The starting design was a 121-residue nanobody (VHH) directed at a DUF2508 domain-containing protein from unclassified Eubacteriales.

Target sequence: MLIGKKIVPSSKENIMIMESVNKARKELDMAYKNFDNVSDTDLVDCYIYEVQSIQKKYEYLLKQAKKLNFI

Starting nanobody: QVQLQESGGGLVQPGGSLRLSCAASGRIFSILAGSWFRQAPGKEREFVATAKGDRGKTFYADSVQGRFTVSRDNAKNTVYLQMNSLKPEDTAVYYCAIILRDSDGVILTYWGQGTQVTVSS

All structures and outcomes here were computed, with each prediction judged at the interface, and none was measured. Numbering runs sequentially along each chain rather than following an antibody scheme.

The nanobody lay across a largely helical surface. In CDR3, Ile99 and Ile107 met target Tyr32 and its neighbours, Val106 and Leu108 leaned on target Tyr58, and the backbone hydrogen-bonded to target Arg25 and Gln55. Leu32 of CDR1 also met target Tyr32. From CDR2, Lys52 and Phe59 reached the target's Phe35 to Ser39 stretch, where a helix gives way to a loop. Framework residues Phe37, Phe47 and Trp111 covered the patch around target Val44 and Ile48. Each round mutated the best design so far, called the template.

## Round 1: L32F

With L32F, the predicted complex seemed far more loosely bound. In CDR1, Leu32 had rested against target Tyr32 and hydrogen-bonded to it through the backbone. Phenylalanine kept the packing but lost the bond, and binder Ile107 left target Asp29. The ring may have been too bulky to seat the loop well. The template was unchanged.

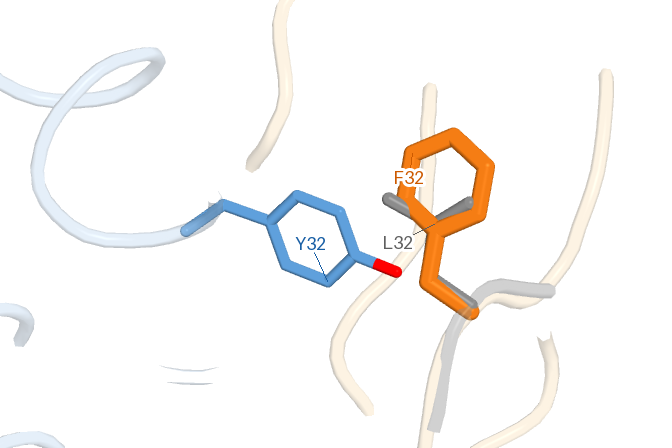
L32F beside target Tyr32, with the old side chain in gray, the new one in orange and the target's residues in blue. Here and below, any dashes link polar atoms that lie close in one sampled model; some don't hold up in repeat predictions, and the text doesn't count them.

## Round 2: L108Q

The L108Q variant was modelled as neither a better nor a worse binder than the template, and was not kept. Leu108 in CDR3 had lain against target Gln55 and Tyr58. Glutamine gave up Tyr58 but hydrogen-bonded to Gln55, while binder Arg101 gained a salt bridge to target Asp29. The polar gains plausibly offset the lost hydrophobic packing.

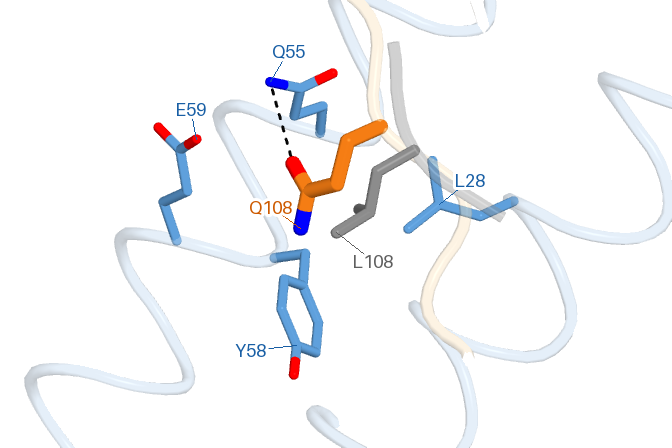
L108Q among target Leu28, Gln55, Tyr58 and Glu59.

## Round 3: I99M

Next came I99M, which left predicted binding about the same. This CDR3 position still touched target Tyr32 and Phe35, but traded target Tyr47 for Val51. Binder Leu32 lost its backbone hydrogen bond, and binder Trp111 shifted from target Ile48 to Tyr49. Flexible, nonpolar methionine seemed an adequate substitute with no net advantage, and Ile99 stayed.

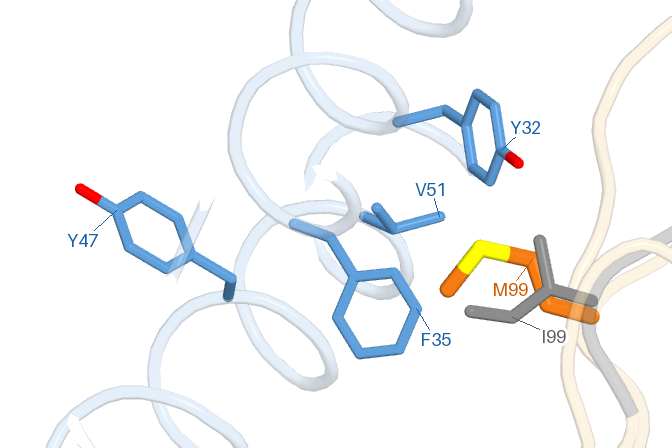
I99M with target Tyr32, Phe35, Tyr47 and Val51.

## Round 4: K52I/K57R

K52I/K57R appeared to improve predicted binding. In CDR2, Lys52 had hydrogen-bonded to the backbone of target Phe35, Asp36 and Val38. Isoleucine gave up those bonds but still nestled against Phe35 and Asp36. Binder Arg57, replacing a lysine with no steady contact, took over bonding to the Asp36 and Val38 backbone. Binder Thr50 and Phe59 also gained contact with target Val44.

Arginine suits the exposed carbonyls at a helix end, so dividing packing and hydrogen bonding between two residues may have helped, though neither mutation was tested alone. The pair entered the template.

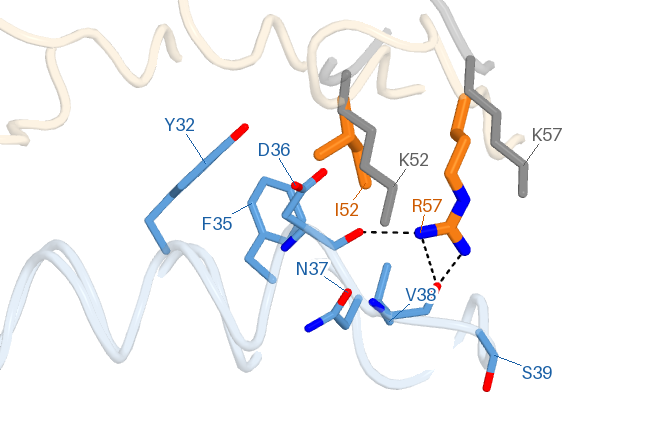
K52I/K57R near target Tyr32 and the stretch from Phe35 to Ser39.

## Round 5: L108F

The nanobody bearing L108F was predicted to associate less readily than the template. Phenylalanine touched target Gln55 and Tyr58 just as leucine had, so the contacts did not explain the loss. A rigid ring may simply have fitted this part of the helix less comfortably. Leu108 was retained.

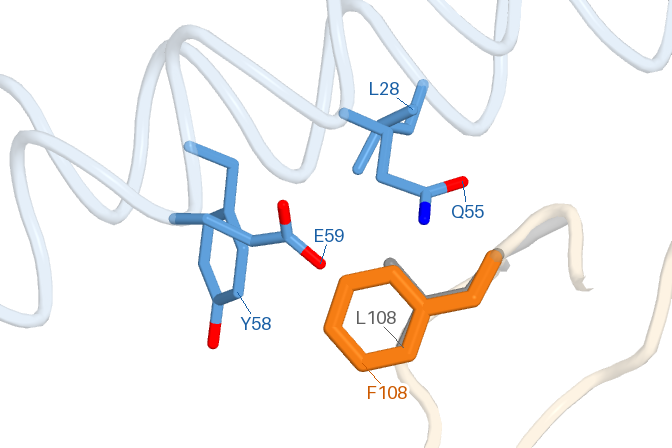
L108F with target Leu28, Gln55, Tyr58 and Glu59.

## Round 6: L32I/L108Q

Compared with the template, L32I/L108Q showed a large loss of computed affinity and was dropped. Binder Ile32 preserved both interactions with target Tyr32, Gln108 again exchanged target Tyr58 for a hydrogen bond to Gln55, and binder Ile107 lost target Asp29. L108Q had been neutral on the earlier template, which cast suspicion on isoleucine's branching next to the backbone, but L32I was not tested alone.

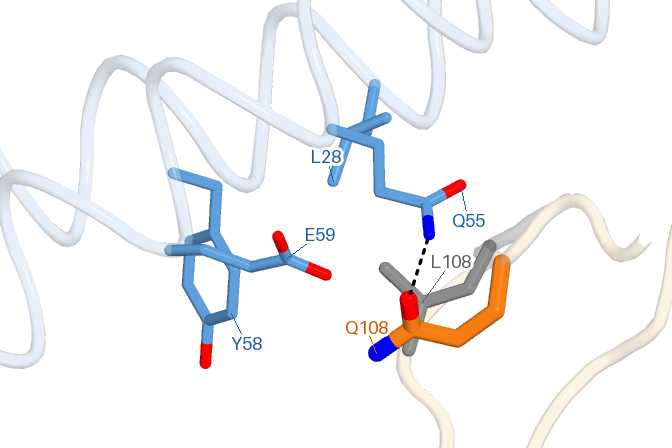
The L108Q half of the pair, with target Leu28, Gln55, Tyr58 and Glu59.

## Round 7: L32N

With L32N, the modelled complex seemed about as tightly bound as before. Asparagine maintained the backbone bond and the packing with target Tyr32, while binder Ile107 moved from target Asp29 to Leu28. Asparagine is polar but branches at the same point as leucine, suggesting that shape mattered more here than hydrophobicity. The template kept Leu32.

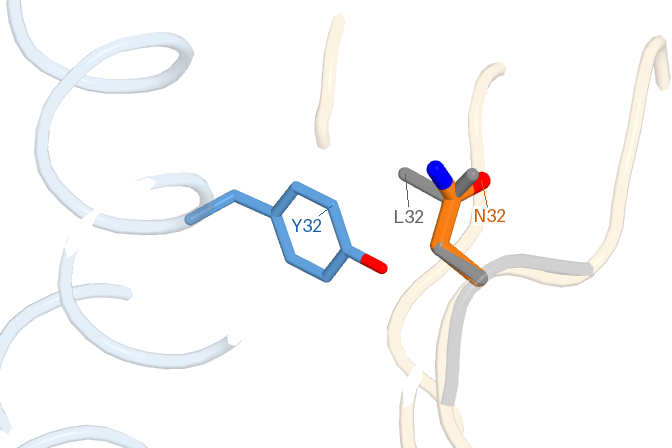
L32N next to target Tyr32.

## Round 8: F59Y/V106I

The F59Y/V106I variant looked like a worse binder in the prediction and was set aside. In CDR2, Tyr59 added a hydrogen bond to the backbone of target Val38 but no longer touched Ser39. In CDR3, Ile106 kept valine's partners, target Arg25 and Tyr58, while nearby binder Asp104 lost its backbone bond to Arg25. Either enlargement could have nudged its loop out of place.

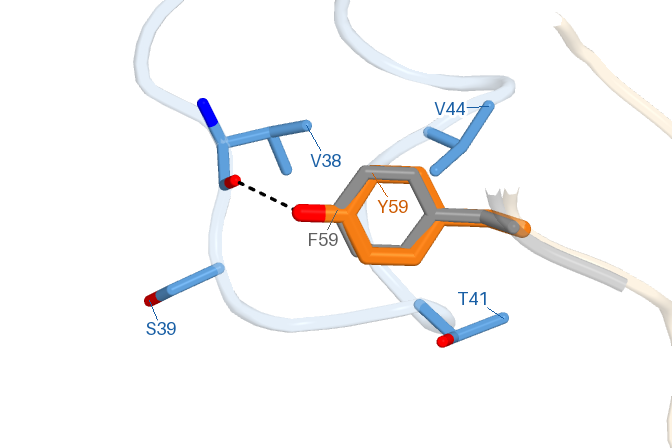
F59Y facing target Val38, Ser39, Thr41 and Val44.

## Round 9: I52L

This round tried I52L, which made no real difference to predicted binding. Leucine held on to target Phe35 and Asp36 and also reached Tyr32, while binder Phe59 lost target Ser39. The site apparently accepted either aliphatic shape, and Ile52 remained.

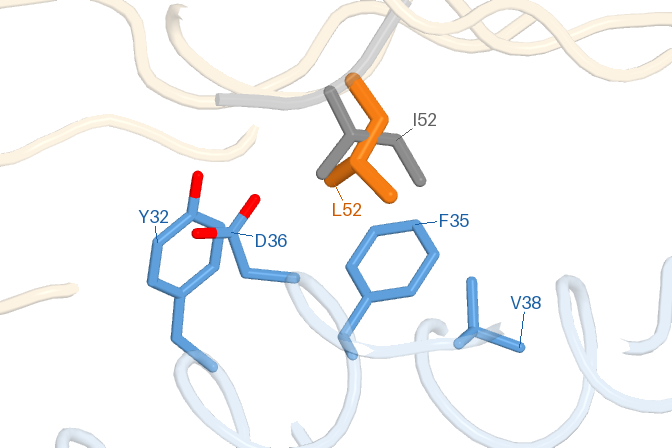
I52L with target Tyr32, Phe35, Asp36 and Val38.

## Round 10: T109L

T109L appeared to strengthen binding in the model. Thr109 in CDR3 had offered only a backbone hydrogen bond to target Gln55. Leucine preserved it and added side-chain packing against target Ile48 and Gln52, although binder Trp111 gave up its own packing against Gln52. The longer nonpolar side chain probably covered helix surface that threonine could not reach. T109L joined K52I/K57R in the template.

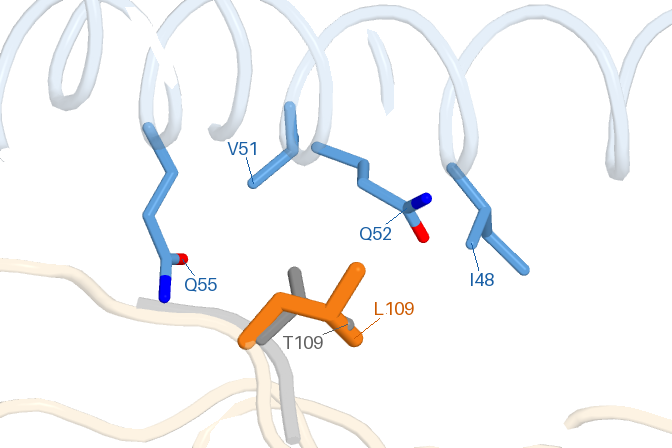
T109L alongside target Ile48, Val51, Gln52 and Gln55.

## Round 11: L32F

On the updated template, L32F gave a nanobody expected to associate far less readily, and it was discarded. This time binder Phe32 retained both the backbone bond and the packing with target Tyr32, so the contacts offered no explanation. The broken bond in round 1 was therefore unlikely to be the whole story, and ring bulk remained a plausible cause.

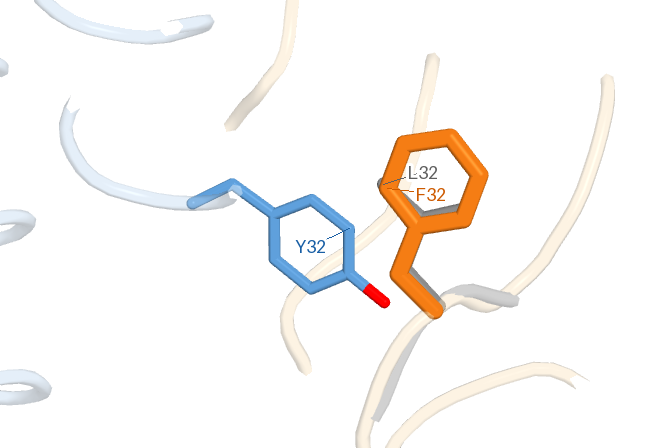
L32F against target Tyr32.

## Round 12: T50P/I107V

Relative to the template, T50P/I107V showed a loss of predicted affinity. Thr50 in CDR2 had touched target Val44, whereas proline made no lasting contact. Val107 in CDR3 reached target Leu28 but let go of Tyr32, and binder Ala33 lost target Phe35. Proline may have distorted the start of CDR2, or valine may have been too short. Neither was carried forward.

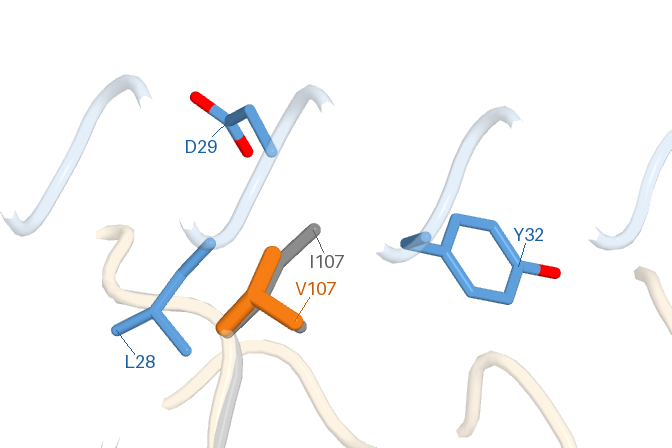
I107V near target Leu28, Asp29 and Tyr32.

## Round 13: T50Q/L108M

With T50Q/L108M, the computed complex seemed much more loosely bound, and the template stood. Binder Met108 kept leucine's partners, but Gln50 left target Val44 for Phe35. Binder Arg57 lost its bond to target Val38, and binder Ala33 and Phe37 lost target Phe35 and Asp45, respectively. The pattern suggested crowding by the longer glutamine, without clearing the methionine.

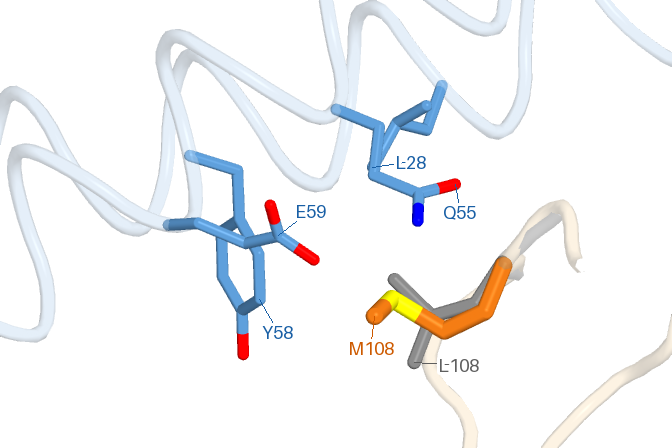
L108M among target Leu28, Gln55, Tyr58 and Glu59.

## Round 14: S35K

The S35K variant was predicted to be a far worse binder than the template. Ser35, at the end of CDR1, had only grazed target Phe35 and Ile48. With lysine, the binder could not be placed reliably, so no new contacts could be read. A long, charged side chain probably had neither room nor a polar partner beside those hydrophobic residues. Ser35 stayed.

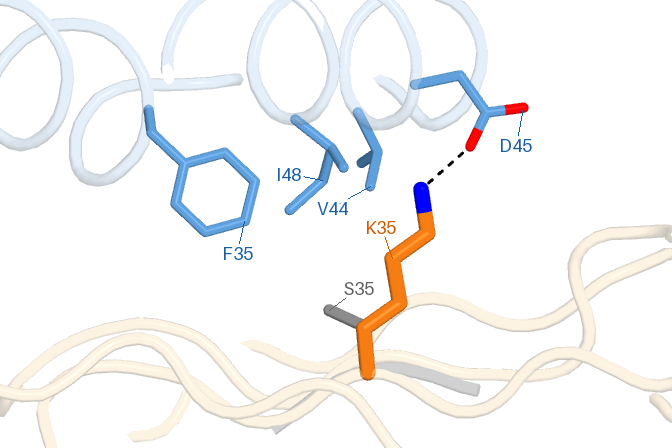
S35K with target Phe35, Val44, Asp45 and Ile48.

## Round 15: L32W/R55S

Then came L32W/R55S, which hurt predicted binding badly and was rejected. Binder Trp32 spread over target Tyr32, Phe35 and Asp36 but lost the backbone bond. Binder Ala33 left target Phe35, and the salt bridge from binder Arg101 to target Asp29 disappeared. In CDR2, Ser55 gave up arginine's faint contact with target Asp36. The result echoed L32F, although R55S may have contributed.

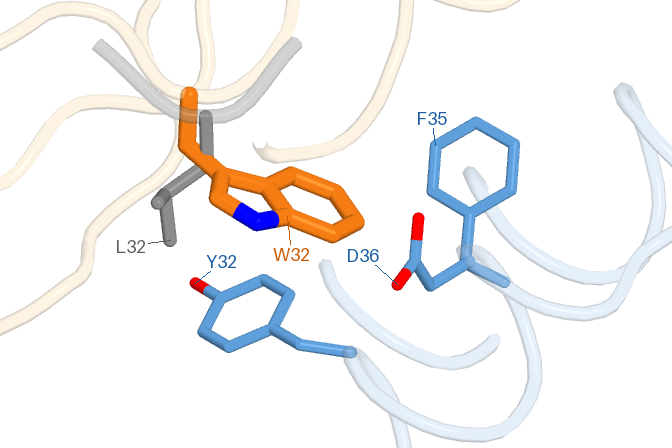
L32W beside target Tyr32, Phe35 and Asp36.

## Round 16: I99N/L109Y

I99N/L109Y appeared to impair modelled binding severely. Binder Ile99 had rested against target Tyr32 and Phe35, and Leu109 against target Ile48 and Gln52, but the variant's placement was too uncertain to interpret. An amide on the aromatic patch or a large ring against the helix could each have unseated CDR3. Neither mutation was kept.

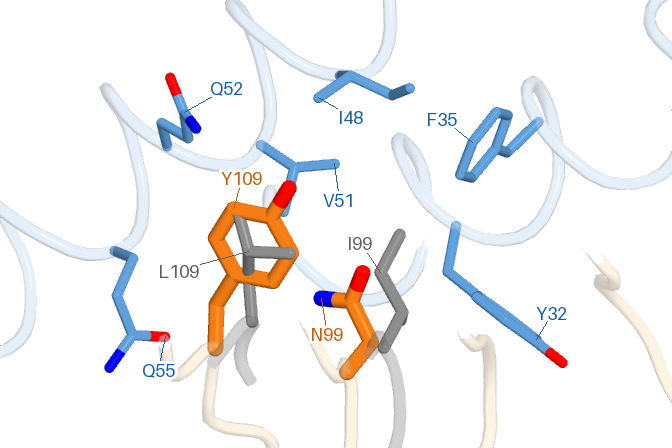
I99N/L109Y with target Tyr32, Phe35, Ile48, Val51, Gln52 and Gln55.

## Round 17: T50K/I52Y

The T50K/I52Y nanobody was computed to associate much less readily than the template and was dropped. Binder Lys50 left target Val44 and hydrogen-bonded to the backbone of target Phe35 and Val38, while Tyr52 kept target Asp36 but lost Phe35. Binder Arg57 exchanged its bonds to the target backbone for a salt bridge with Asp36. The larger residues may have displaced an arrangement worth more than the new polar contacts.

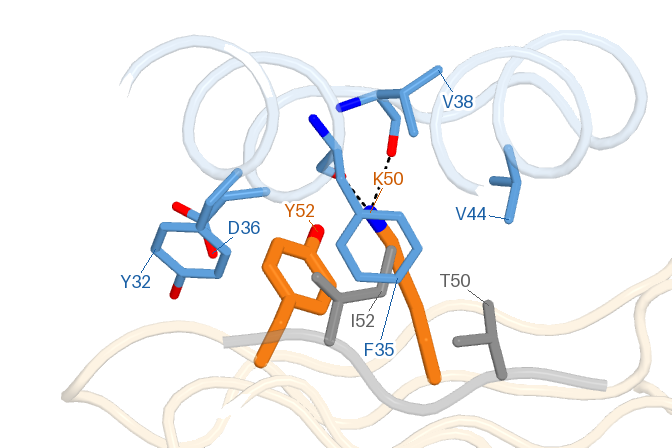
T50K/I52Y near target Tyr32, Phe35, Asp36, Val38 and Val44.

## Round 18: L32Y/I99F

Against the template, L32Y/I99F showed a steep loss of predicted affinity and was not adopted. The binder's new tyrosine kept both interactions with target Tyr32, and Phe99 extended its reach to target Ile48 and Val51. However, binder Arg101 lost its salt bridge, Val106 left target Tyr58, and Phe37 left target Asp45. Added bulk near the centre may have loosened the edges of the interface.

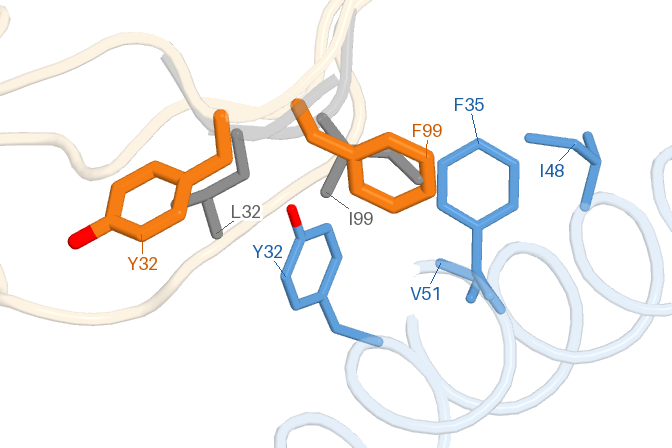
L32Y/I99F with target Tyr32, Phe35, Ile48 and Val51.

## The design and the target's preferences

The best design carried K52I/K57R/T109L. It was predicted to bind far better than the starting nanobody, with a confidently modelled interface.

Final nanobody: QVQLQESGGGLVQPGGSLRLSCAASGRIFSILAGSWFRQAPGKEREFVATAIGDRGRTFYADSVQGRFTVSRDNAKNTVYLQMNSLKPEDTAVYYCAIILRDSDGVILLYWGQGTQVTVSS

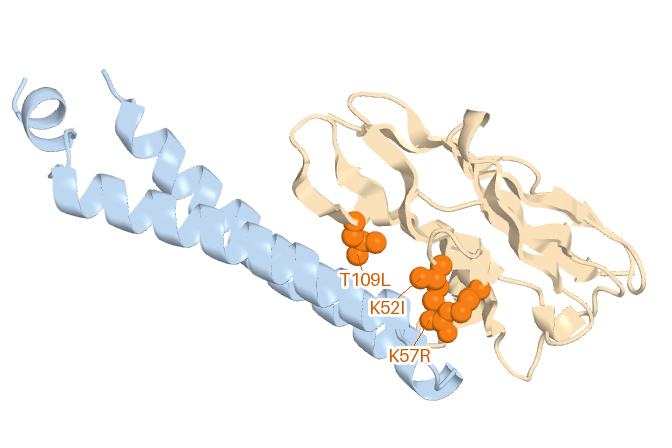
The whole complex, with the target in pale blue, the binder in pale orange and the K52I/K57R/T109L side chains as orange spheres.

The predictions favored moderately sized, mostly aliphatic side chains around target Tyr32 and Phe35, supplied by binder Leu32, Ile52, Ile99 and Ile107 alongside the small Ala33. Asparagine at 32, leucine at 52 and methionine at 99 were tolerated without gain. At the target's helix end and loop, the favored arrangement paired binder Ile52 with Arg57, which bonded to the backbone of target Asp36 and Val38, while binder Phe59 covered the adjoining surface.

Along the helices, the models preferred leucine at binder position 109, against target Ile48 and Gln52, with its backbone bond to Gln55 intact. Binder Phe37, Phe47, Thr50 and Trp111 covered the target from Val44 to Gln52, Val106 and Leu108 met target Tyr58, and Arg101 paired with target Asp29.

The predictions chiefly disfavored excess bulk. Every variant with an aromatic residue at binder position 32 fared far worse, as did lysine at 35, and phenylalanine at 108 cost predicted affinity too. Replacing Thr50, or putting asparagine or phenylalanine at 99, also looked unfavorable, though these were seen only in paired mutations. An extra hydrogen bond or a broader contact was no guarantee of a gain when established interactions were lost elsewhere.